# Side-chain swaps in a nanobody against a Marinobacter DUF2218 protein

Target, a DUF2218 domain-containing protein from unclassified Marinobacter: MKKESPPVKTLQTIVAIEQPSLLLNRLCKHFRHKVPAEWDEHQGRVEFKPGLCLLTAEGNRLHILLEAETDSALESLKMILDIHIQRMARKEELELTWESAPT

Starting nanobody, numbered sequentially along the chain: EVQLAESGGGLVEPGGSLRLSCAASGRDFELYRLGWGRQAPGKQRELVATIIYSGFTEYVDSVKGRFTISRDNAKNTVYLQMNSLKPEDTAVYYCNAAALWSASEDDDSWGQGTQVTVSS

Structure prediction before any mutation:
Amino acid sequence: MKKESPPVKTLQTIVAIEQPSLLLNRLCKHFRHKVPAEWDEHQGRVEFKPGLCLLTAEGNRLHILLEAETDSALESLKMILDIHIQRMARKEELELTWESAPT
Amino acid sequence: EVQLAESGGGLVEPGGSLRLSCAASGRDFELYRLGWGRQAPGKQRELVATIIYSGFTEYVDSVKGRFTISRDNAKNTVYLQMNSLKPEDTAVYYCNAAALWSASEDDDSWGQGTQVTVSS
Repeated sequence: MKKESPPVKTLQTIVAIEQPSLLLNRLCKHFRHKVPAEWDEHQGRVEFKPGLCLLTAEGNRLHILLEAETDSALESLKMILDIHIQRMARKEELELTWESAPT
Repeated sequence: EVQLAESGGGLVEPGGSLRLSCAASGRDFELYRLGWGRQAPGKQRELVATIIYSGFTEYVDSVKGRFTISRDNAKNTVYLQMNSLKPEDTAVYYCNAAALWSASEDDDSWGQGTQVTVSS
């Protein structure tokens, strides 16, 4: 019987924005220069060293799910996304609220 | 390019305290994990405490409850408060900076080190 890896820890947030696919494209295009990334106009997957970032654009919302093995790695992912979303959404007042995600 | 300059080392008796400081220079420090490592004689260098821009910290078990890392983001300075020092804490302490998204390919930046000696 194969022993499973420890459960991943998660954080998620929703960015309210008029053009979520545009933000998704900007983020994934930027990160692809640094790490593996694949995306289309509705979904994105970015494989950072600390863990995984999944993006989903729908309506006027961009959903972001972060997955990592440790709290430290999750905090690193959160910091990466907070900084880059603020820069690329071009909104000074955008603040993200991160929550644990259901598994 | 990141440059790091440590200060605050010295000789202290067991049970004593020291506070180390590290001035960092460079760009985009909010994207770096800052930290402290140490190298005891005859041993490999080990990270003992880290902190990211949001204030989230991590410690190795051997220093938990005795060491406190903090950072002043306005001054790009990181501190290590070391309390209840033991002879086994004797080492050269190095300031460290590492990019958040890249661990194995990035060159960590390390300072030149400051000696901490815990002896009666």

Every verdict on binding here comes from assessing predicted structures, so structures and outcomes alike are computed, not measured.

1. The first candidate makes the swap S102Y in the binder's CDR3 loop, where serine only grazes target Lys49. Predicted affinity is much higher, and this becomes the running best. Tyr102 rests against target Lys34 and forms a backbone hydrogen bond with Lys49. Binder Ala99 also gains a backbone hydrogen bond to Lys49, while binder Trp101 now reaches target His30 and Phe31. The larger ring probably covers unused surface and helps seat the loop.

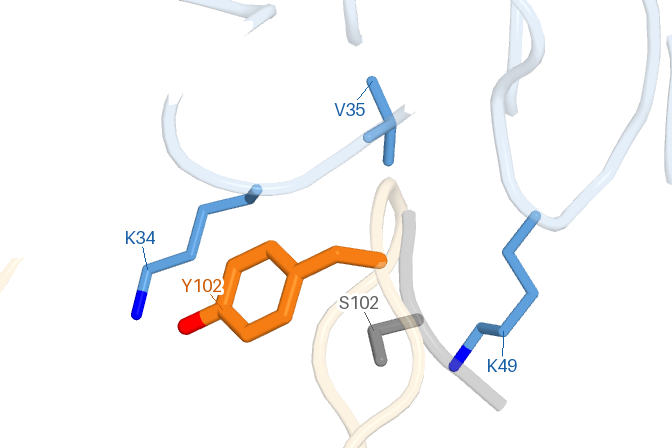
S102Y beside target Lys34, Val35 and Lys49, with the old side chain gray, the new one orange and target residues blue. Dashes in these pictures mark polar contacts in a single prediction; only those that persist from model to model count as bonds in the text.

2. This candidate combines F56I, W101F and A103Y. Phe56, in CDR2, lies against target Asp71, Ser72 and Glu75. Trp101 nestles among target His30, Phe31, Lys34, Val35, Phe48, Ile80 and His84 and bonds backbone to backbone with Lys49, which binder Ala103 brushes. The set is computed to be strongly unfavorable and is dropped. No reliable binding arrangement emerges. Shrinking two aromatic contacts may be responsible, but no swap is isolated.

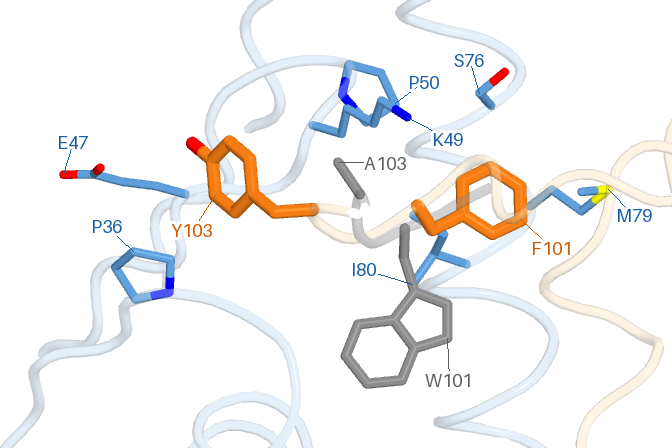
W101F and A103Y, with target residues including Lys49, Pro50, Met79 and Ile80.

3. Next come E58R, A98V and A103I. Glu58, in CDR2, touches and hydrogen-bonds to target Ser72, while both CDR3 alanines skim target Lys49. The combination is expected to hurt greatly, so the running best stays. The binder cannot be placed with confidence. Losing the carboxylate that accepts the serine's hydrogen bond could matter, as could crowding in CDR3.

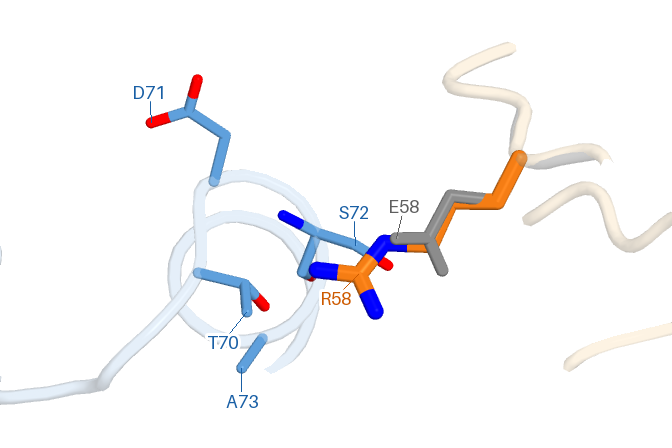
E58R laid onto the earlier design's pose, near target Thr70, Asp71, Ser72 and Ala73.

4. W101Y alone changes the residue lodged among target Phe31, Phe48, Ile80 and their neighbors. Predicted affinity is far lower, and the running best is unchanged. Tyr101 hydrogen-bonds to target His30 and still meets Lys34, Phe48, Ile80 and His84, but loses Phe31, Val35 and the backbone bond to Lys49. Elsewhere, binder Asp28 loses its salt bridge to target Arg87, binder Leu31 leaves target Ile83, and binder Ala99 releases Lys49. In this version of the loop, the smaller ring seems to sit differently and disturb the wider interface.

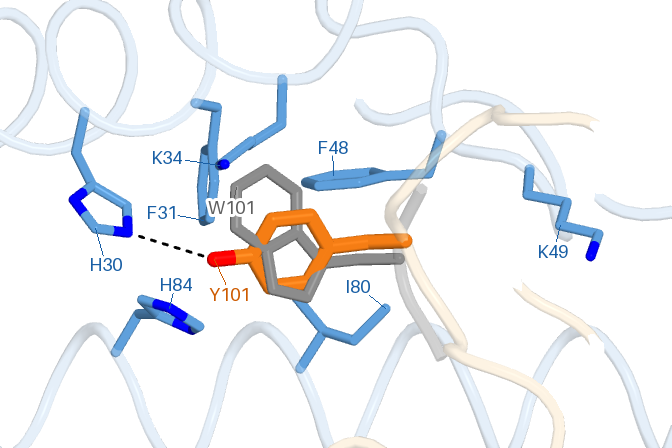
W101Y among target His30, Phe31, Lys34, Phe48, Lys49, Ile80 and His84.

5. The swap L34M alters a CDR1 residue with no lasting target contact. Predicted affinity is essentially unchanged, and leucine stays. Methionine does not engage the target either, so this exchange of similar hydrophobic side chains probably leaves the binding surface alone.

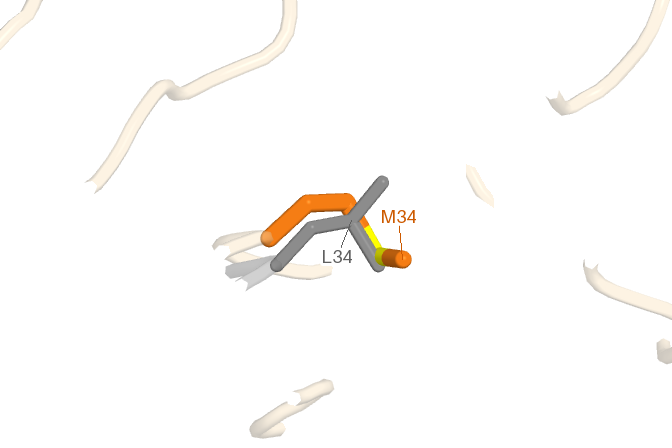
L34M in the binder, with no target residue close enough to draw.

6. This candidate joins W101Y with D107A and D108G. Trp101 occupies the largely hydrophobic site around target Phe31 and Phe48, whereas neither CDR3 aspartate steadily touches the target. Together the swaps are computed to be favorable, and all three enter the running best. Tyr101 contacts target Phe31, Lys34, Phe48, Ile80 and His84, keeps the backbone bond to Lys49 and hydrogen-bonds to His84. Binder Tyr102 gains target Val35 and binder Ser104 meets Lys49, although binder Ala99 loses its bond there. Since W101Y alone was unfavorable, replacing the aspartates may change the loop's shape or charge so that tyrosine fits.

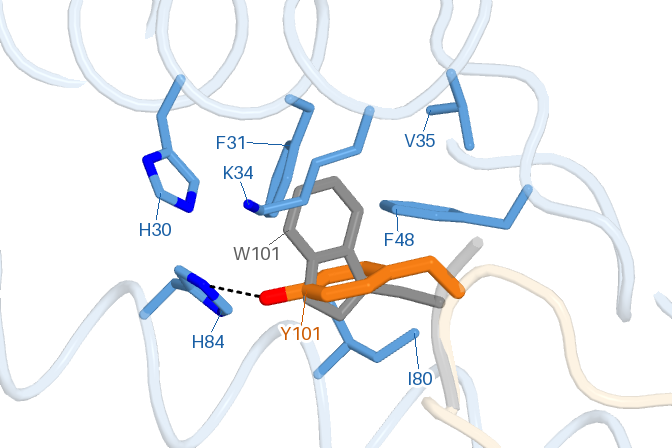
W101Y with target His30, Phe31, Lys34, Val35, Phe48, Ile80 and His84.

7. F56L, E58G and A103Y arrive together. Phe56 covers target Asp71, Ser72 and Glu75, Glu58 bonds to Ser72, and Ala103 lightly touches target Lys49 and Pro50. Predicted affinity falls sharply, and none is kept. The modelled complex is too uncertain to read contacts from. Removing both a ring and a hydrogen-bonding group from CDR2 is a plausible cause, but so is bulk at 103.

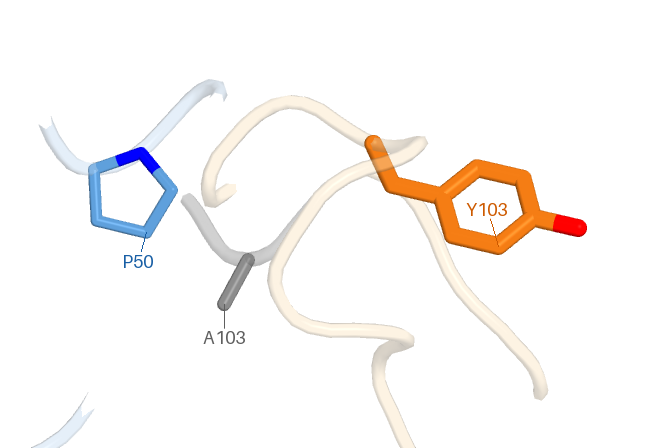
A103Y superimposed on the earlier design's pose, beside target Pro50.

8. The next candidate carries E30Y, L31I and Y101G. In CDR1, Glu30 forms a salt bridge with target Arg87 and touches Ile83, while Leu31 lies against target Ile83 and His84. Tyr101 fills the site around target Phe48. These swaps are expected to hurt badly and are discarded. No dependable docking is found. Glycine would leave the aromatic site empty and Tyr30 would remove a charge pair, though their shares cannot be separated.

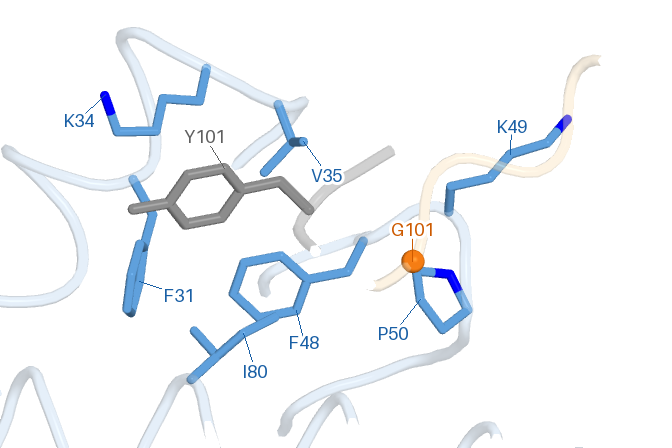
Y101G laid onto the earlier design's pose, with target residues including Phe31, Lys34, Phe48 and Ile80.

9. F56K replaces the ring lying across target Asp71, Ser72 and Glu75. It is computed to be highly unfavorable, so Phe56 remains. The binder no longer takes up a well-defined position. Lysine might look suited to two acidic neighbors, but this patch apparently values a broad, flat packing surface over a flexible positive charge.

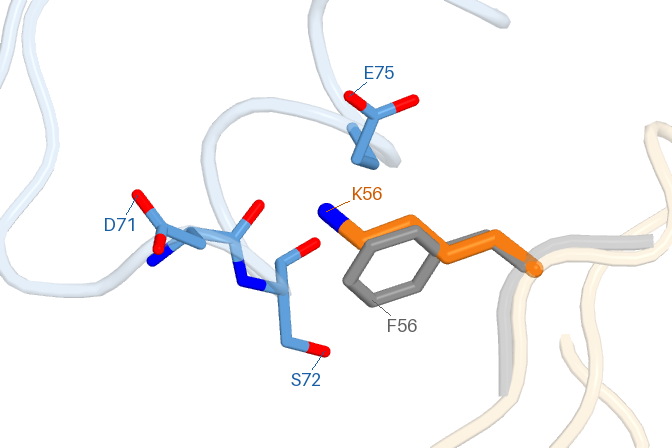
F56K placed on the earlier design's pose, facing target Asp71, Ser72 and Glu75.

10. Here the swaps are D28R, F56Y and Y101L. Asp28 pairs with target Arg87, Phe56 covers the patch around target Ser72, and Tyr101 bonds to target His84 within its hydrophobic site. Predicted affinity is much lower, and the running best holds. Without a trustworthy pose, the reasons are tentative: Arg28 could repel Arg87, Leu101 lacks the ring and hydroxyl, and the added hydroxyl at 56 may fit poorly.

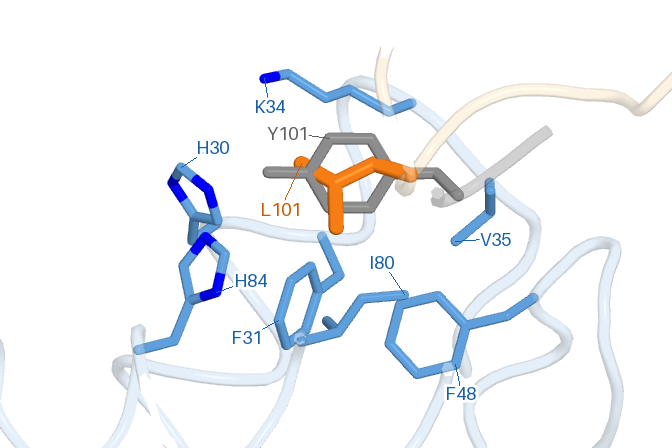
Y101L amid target residues including Phe31, Phe48, Ile80 and His84.

11. This candidate makes D28E, F56L and S104R. The old residues respectively meet target Arg87, the patch of Asp71, Ser72 and Glu75, and Lys49. The trio is expected to hurt severely and is set aside. Its placement on the target is unresolved. Glu28 preserves the charge, so suspicion falls more on the lost ring or on arginine beside a lysine, without proof for either.

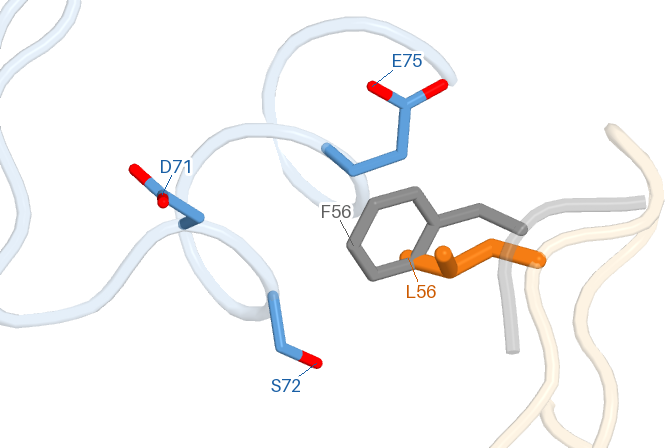
F56L next to target Asp71, Ser72 and Glu75.

12. Y53H, A99I and A103V span CDR2 and CDR3. Tyr53 rests on target Met79, Ala99 has no persistent partner, and Ala103 grazes target Lys49 and Pro50. Predicted affinity is higher, making this the running best. His53 retains Met79, Ile99 still lacks a steady contact, and Val103 now sits against Pro50. That small hydrophobic contact is a reasonable explanation, but the gain belongs to the three swaps together.

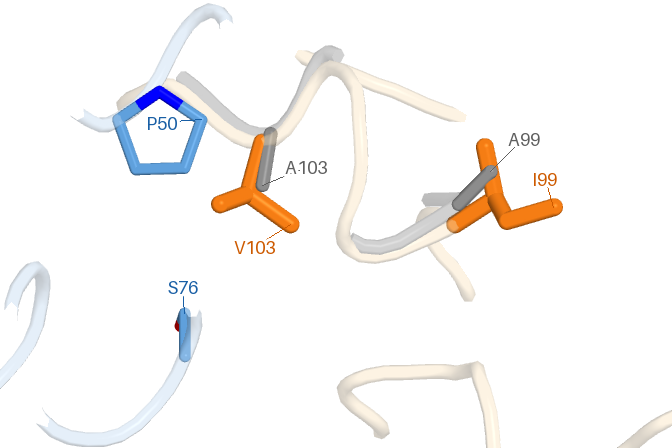
A103V and A99I with target Pro50 and Ser76.

13. A107D restores aspartate where alanine has no stable target contact. The swap is computed to be about neutral, and Ala107 stays. Asp107 has no steady partner either, yet other contacts shift. Target Lys49 gains packing from binder Tyr102, a hydrogen bond to its backbone from Ser104 and a salt bridge from Glu105. Meanwhile binder Phe56 loses target Asp71, and Tyr102 loses target Lys34. These shifts may cancel, and the result hints that D108G mattered more than D107A in candidate 6.

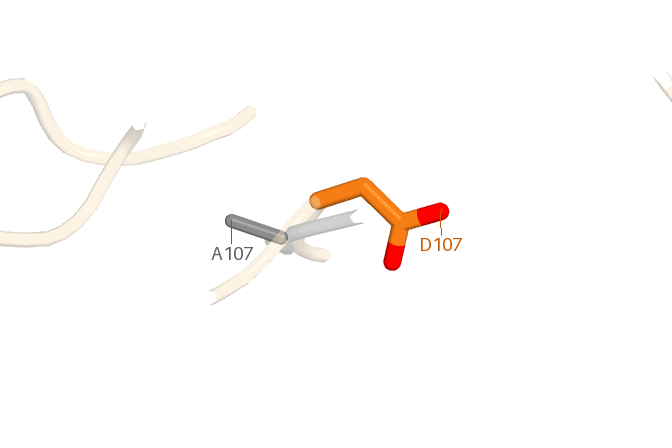
A107D in the binder, with no target residue near enough to show.

14. Y101W, Y102S and A107D all restore starting residues. Tyr101 hydrogen-bonds to target His84, Tyr102 lies against target Lys34 and Val35 and bonds to the Lys34 backbone, and Ala107 has no regular partner. The reversal is expected to hurt and is not adopted. Trp101 fills much the same site but misses His84, while Ser102 only skims target Lys49 and Pro50. Given candidates 1 and 13, losing Tyr102 is a likely contributor.

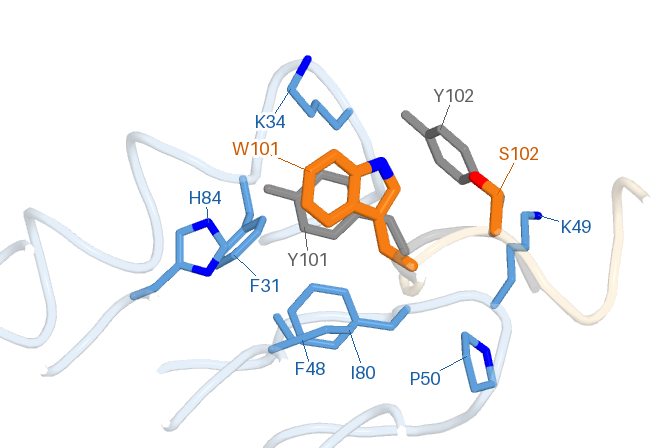
Y101W and Y102S, with target residues including Phe31, Lys34, Lys49 and His84.

15. This candidate brings E30D, L31D and Y102R. Glu30 meets target Ile83 and Arg87, Leu31 meets target Ile83 and His84, and Tyr102 covers target Lys34 and Val35. Predicted affinity drops steeply, leaving the running best in place. Asp30 keeps its predecessor's contacts, but Asp31 loses Ile83, and Arg102 merely brushes target Lys34, Val35 and Lys49. Binder Tyr101 also loses His84, and binder Phe56 loses target Asp71. Putting charges where nonpolar surfaces met probably weakens the packing.

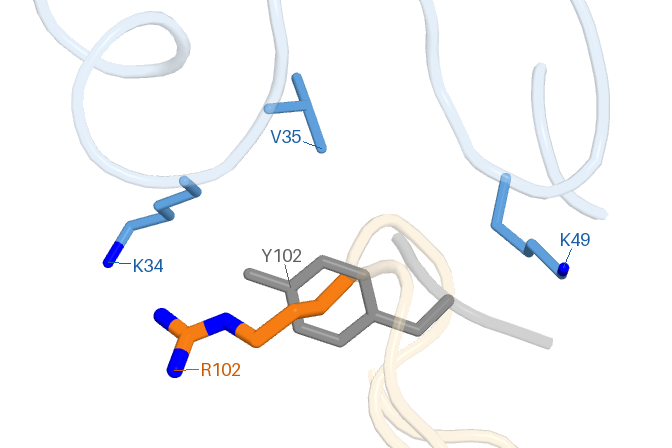
Y102R beside target Lys34, Val35 and Lys49.

16. L31Q alone changes the leucine resting on target Ile83 and His84. It is computed to be very unfavorable, and leucine is retained. Gln31 makes only glancing contact with target Ile83, His84 and Arg87. A polar amide appears to be a poor substitute for a branched hydrocarbon against this helix.

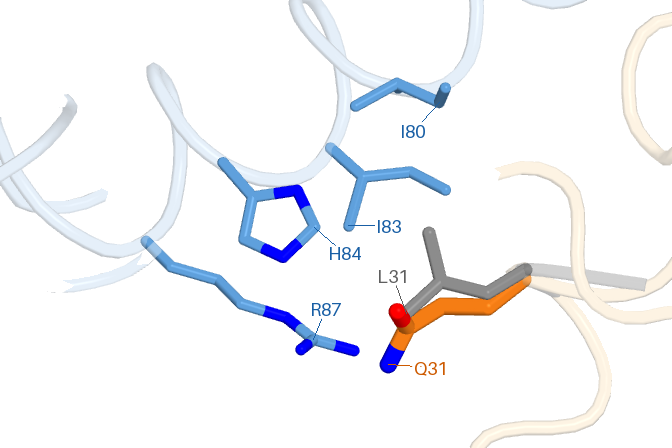
L31Q near target Ile80, Ile83, His84 and Arg87.

The overall best is candidate 12, whose predicted affinity is far higher than that of the starting nanobody. It carries Y53H, A99I, W101Y, S102Y, A103V, D107A and D108G, and its interface is modelled with confidence.

Its sequence: EVQLAESGGGLVEPGGSLRLSCAASGRDFELYRLGWGRQAPGKQRELVATIIHSGFTEYVDSVKGRFTISRDNAKNTVYLQMNSLKPEDTAVYYCNAAILYYVSEDAGSWGQGTQVTVSS

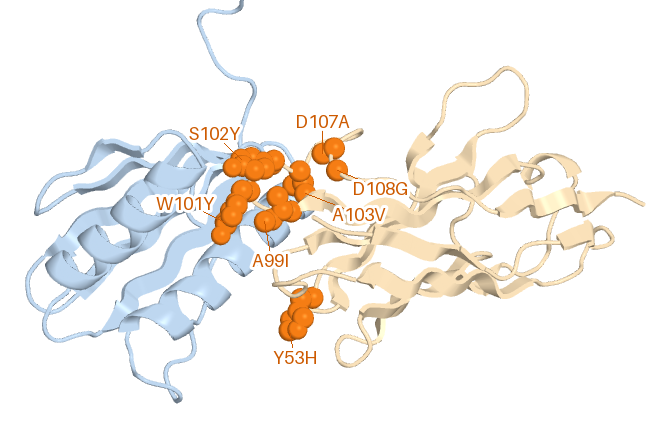
The whole final complex, with the target pale blue, the binder pale orange and side chains that differ from the start as orange spheres.

Against this target, the predictions favor a pair of aromatic residues in CDR3. Binder position 101 fills the site formed by target Phe31, Lys34, Phe48, Ile80 and His84 while its backbone bonds to Lys49. Tryptophan suits the original loop, and tyrosine is favored only alongside changes further along it. Tyrosine at 102, against target Lys34 and Val35, gives the clearest predicted gain from a single swap. Nearby, binder Leu100 covers target Ser76, Met79 and Ile80, and binder Val103 meets target Pro50.

In the other loops, the predictions favor hydrophobic Leu31 against target Ile83 and His84, and Phe56 across target Asp71, Ser72 and Glu75. The best design also keeps acidic Asp28 and Glu30 paired with target Arg87, Glu58 bonded to target Ser72, and a ring at 53 on target Met79, although none of these is tested alone.

The predictions argue against polar or charged residues at binder position 31, lysine at 56, and giving up the ring at 101 or 102. Other replacements at 56, and side chains larger than valine at 103, appear only in unfavorable combinations, so they call for caution although their individual effects are unknown.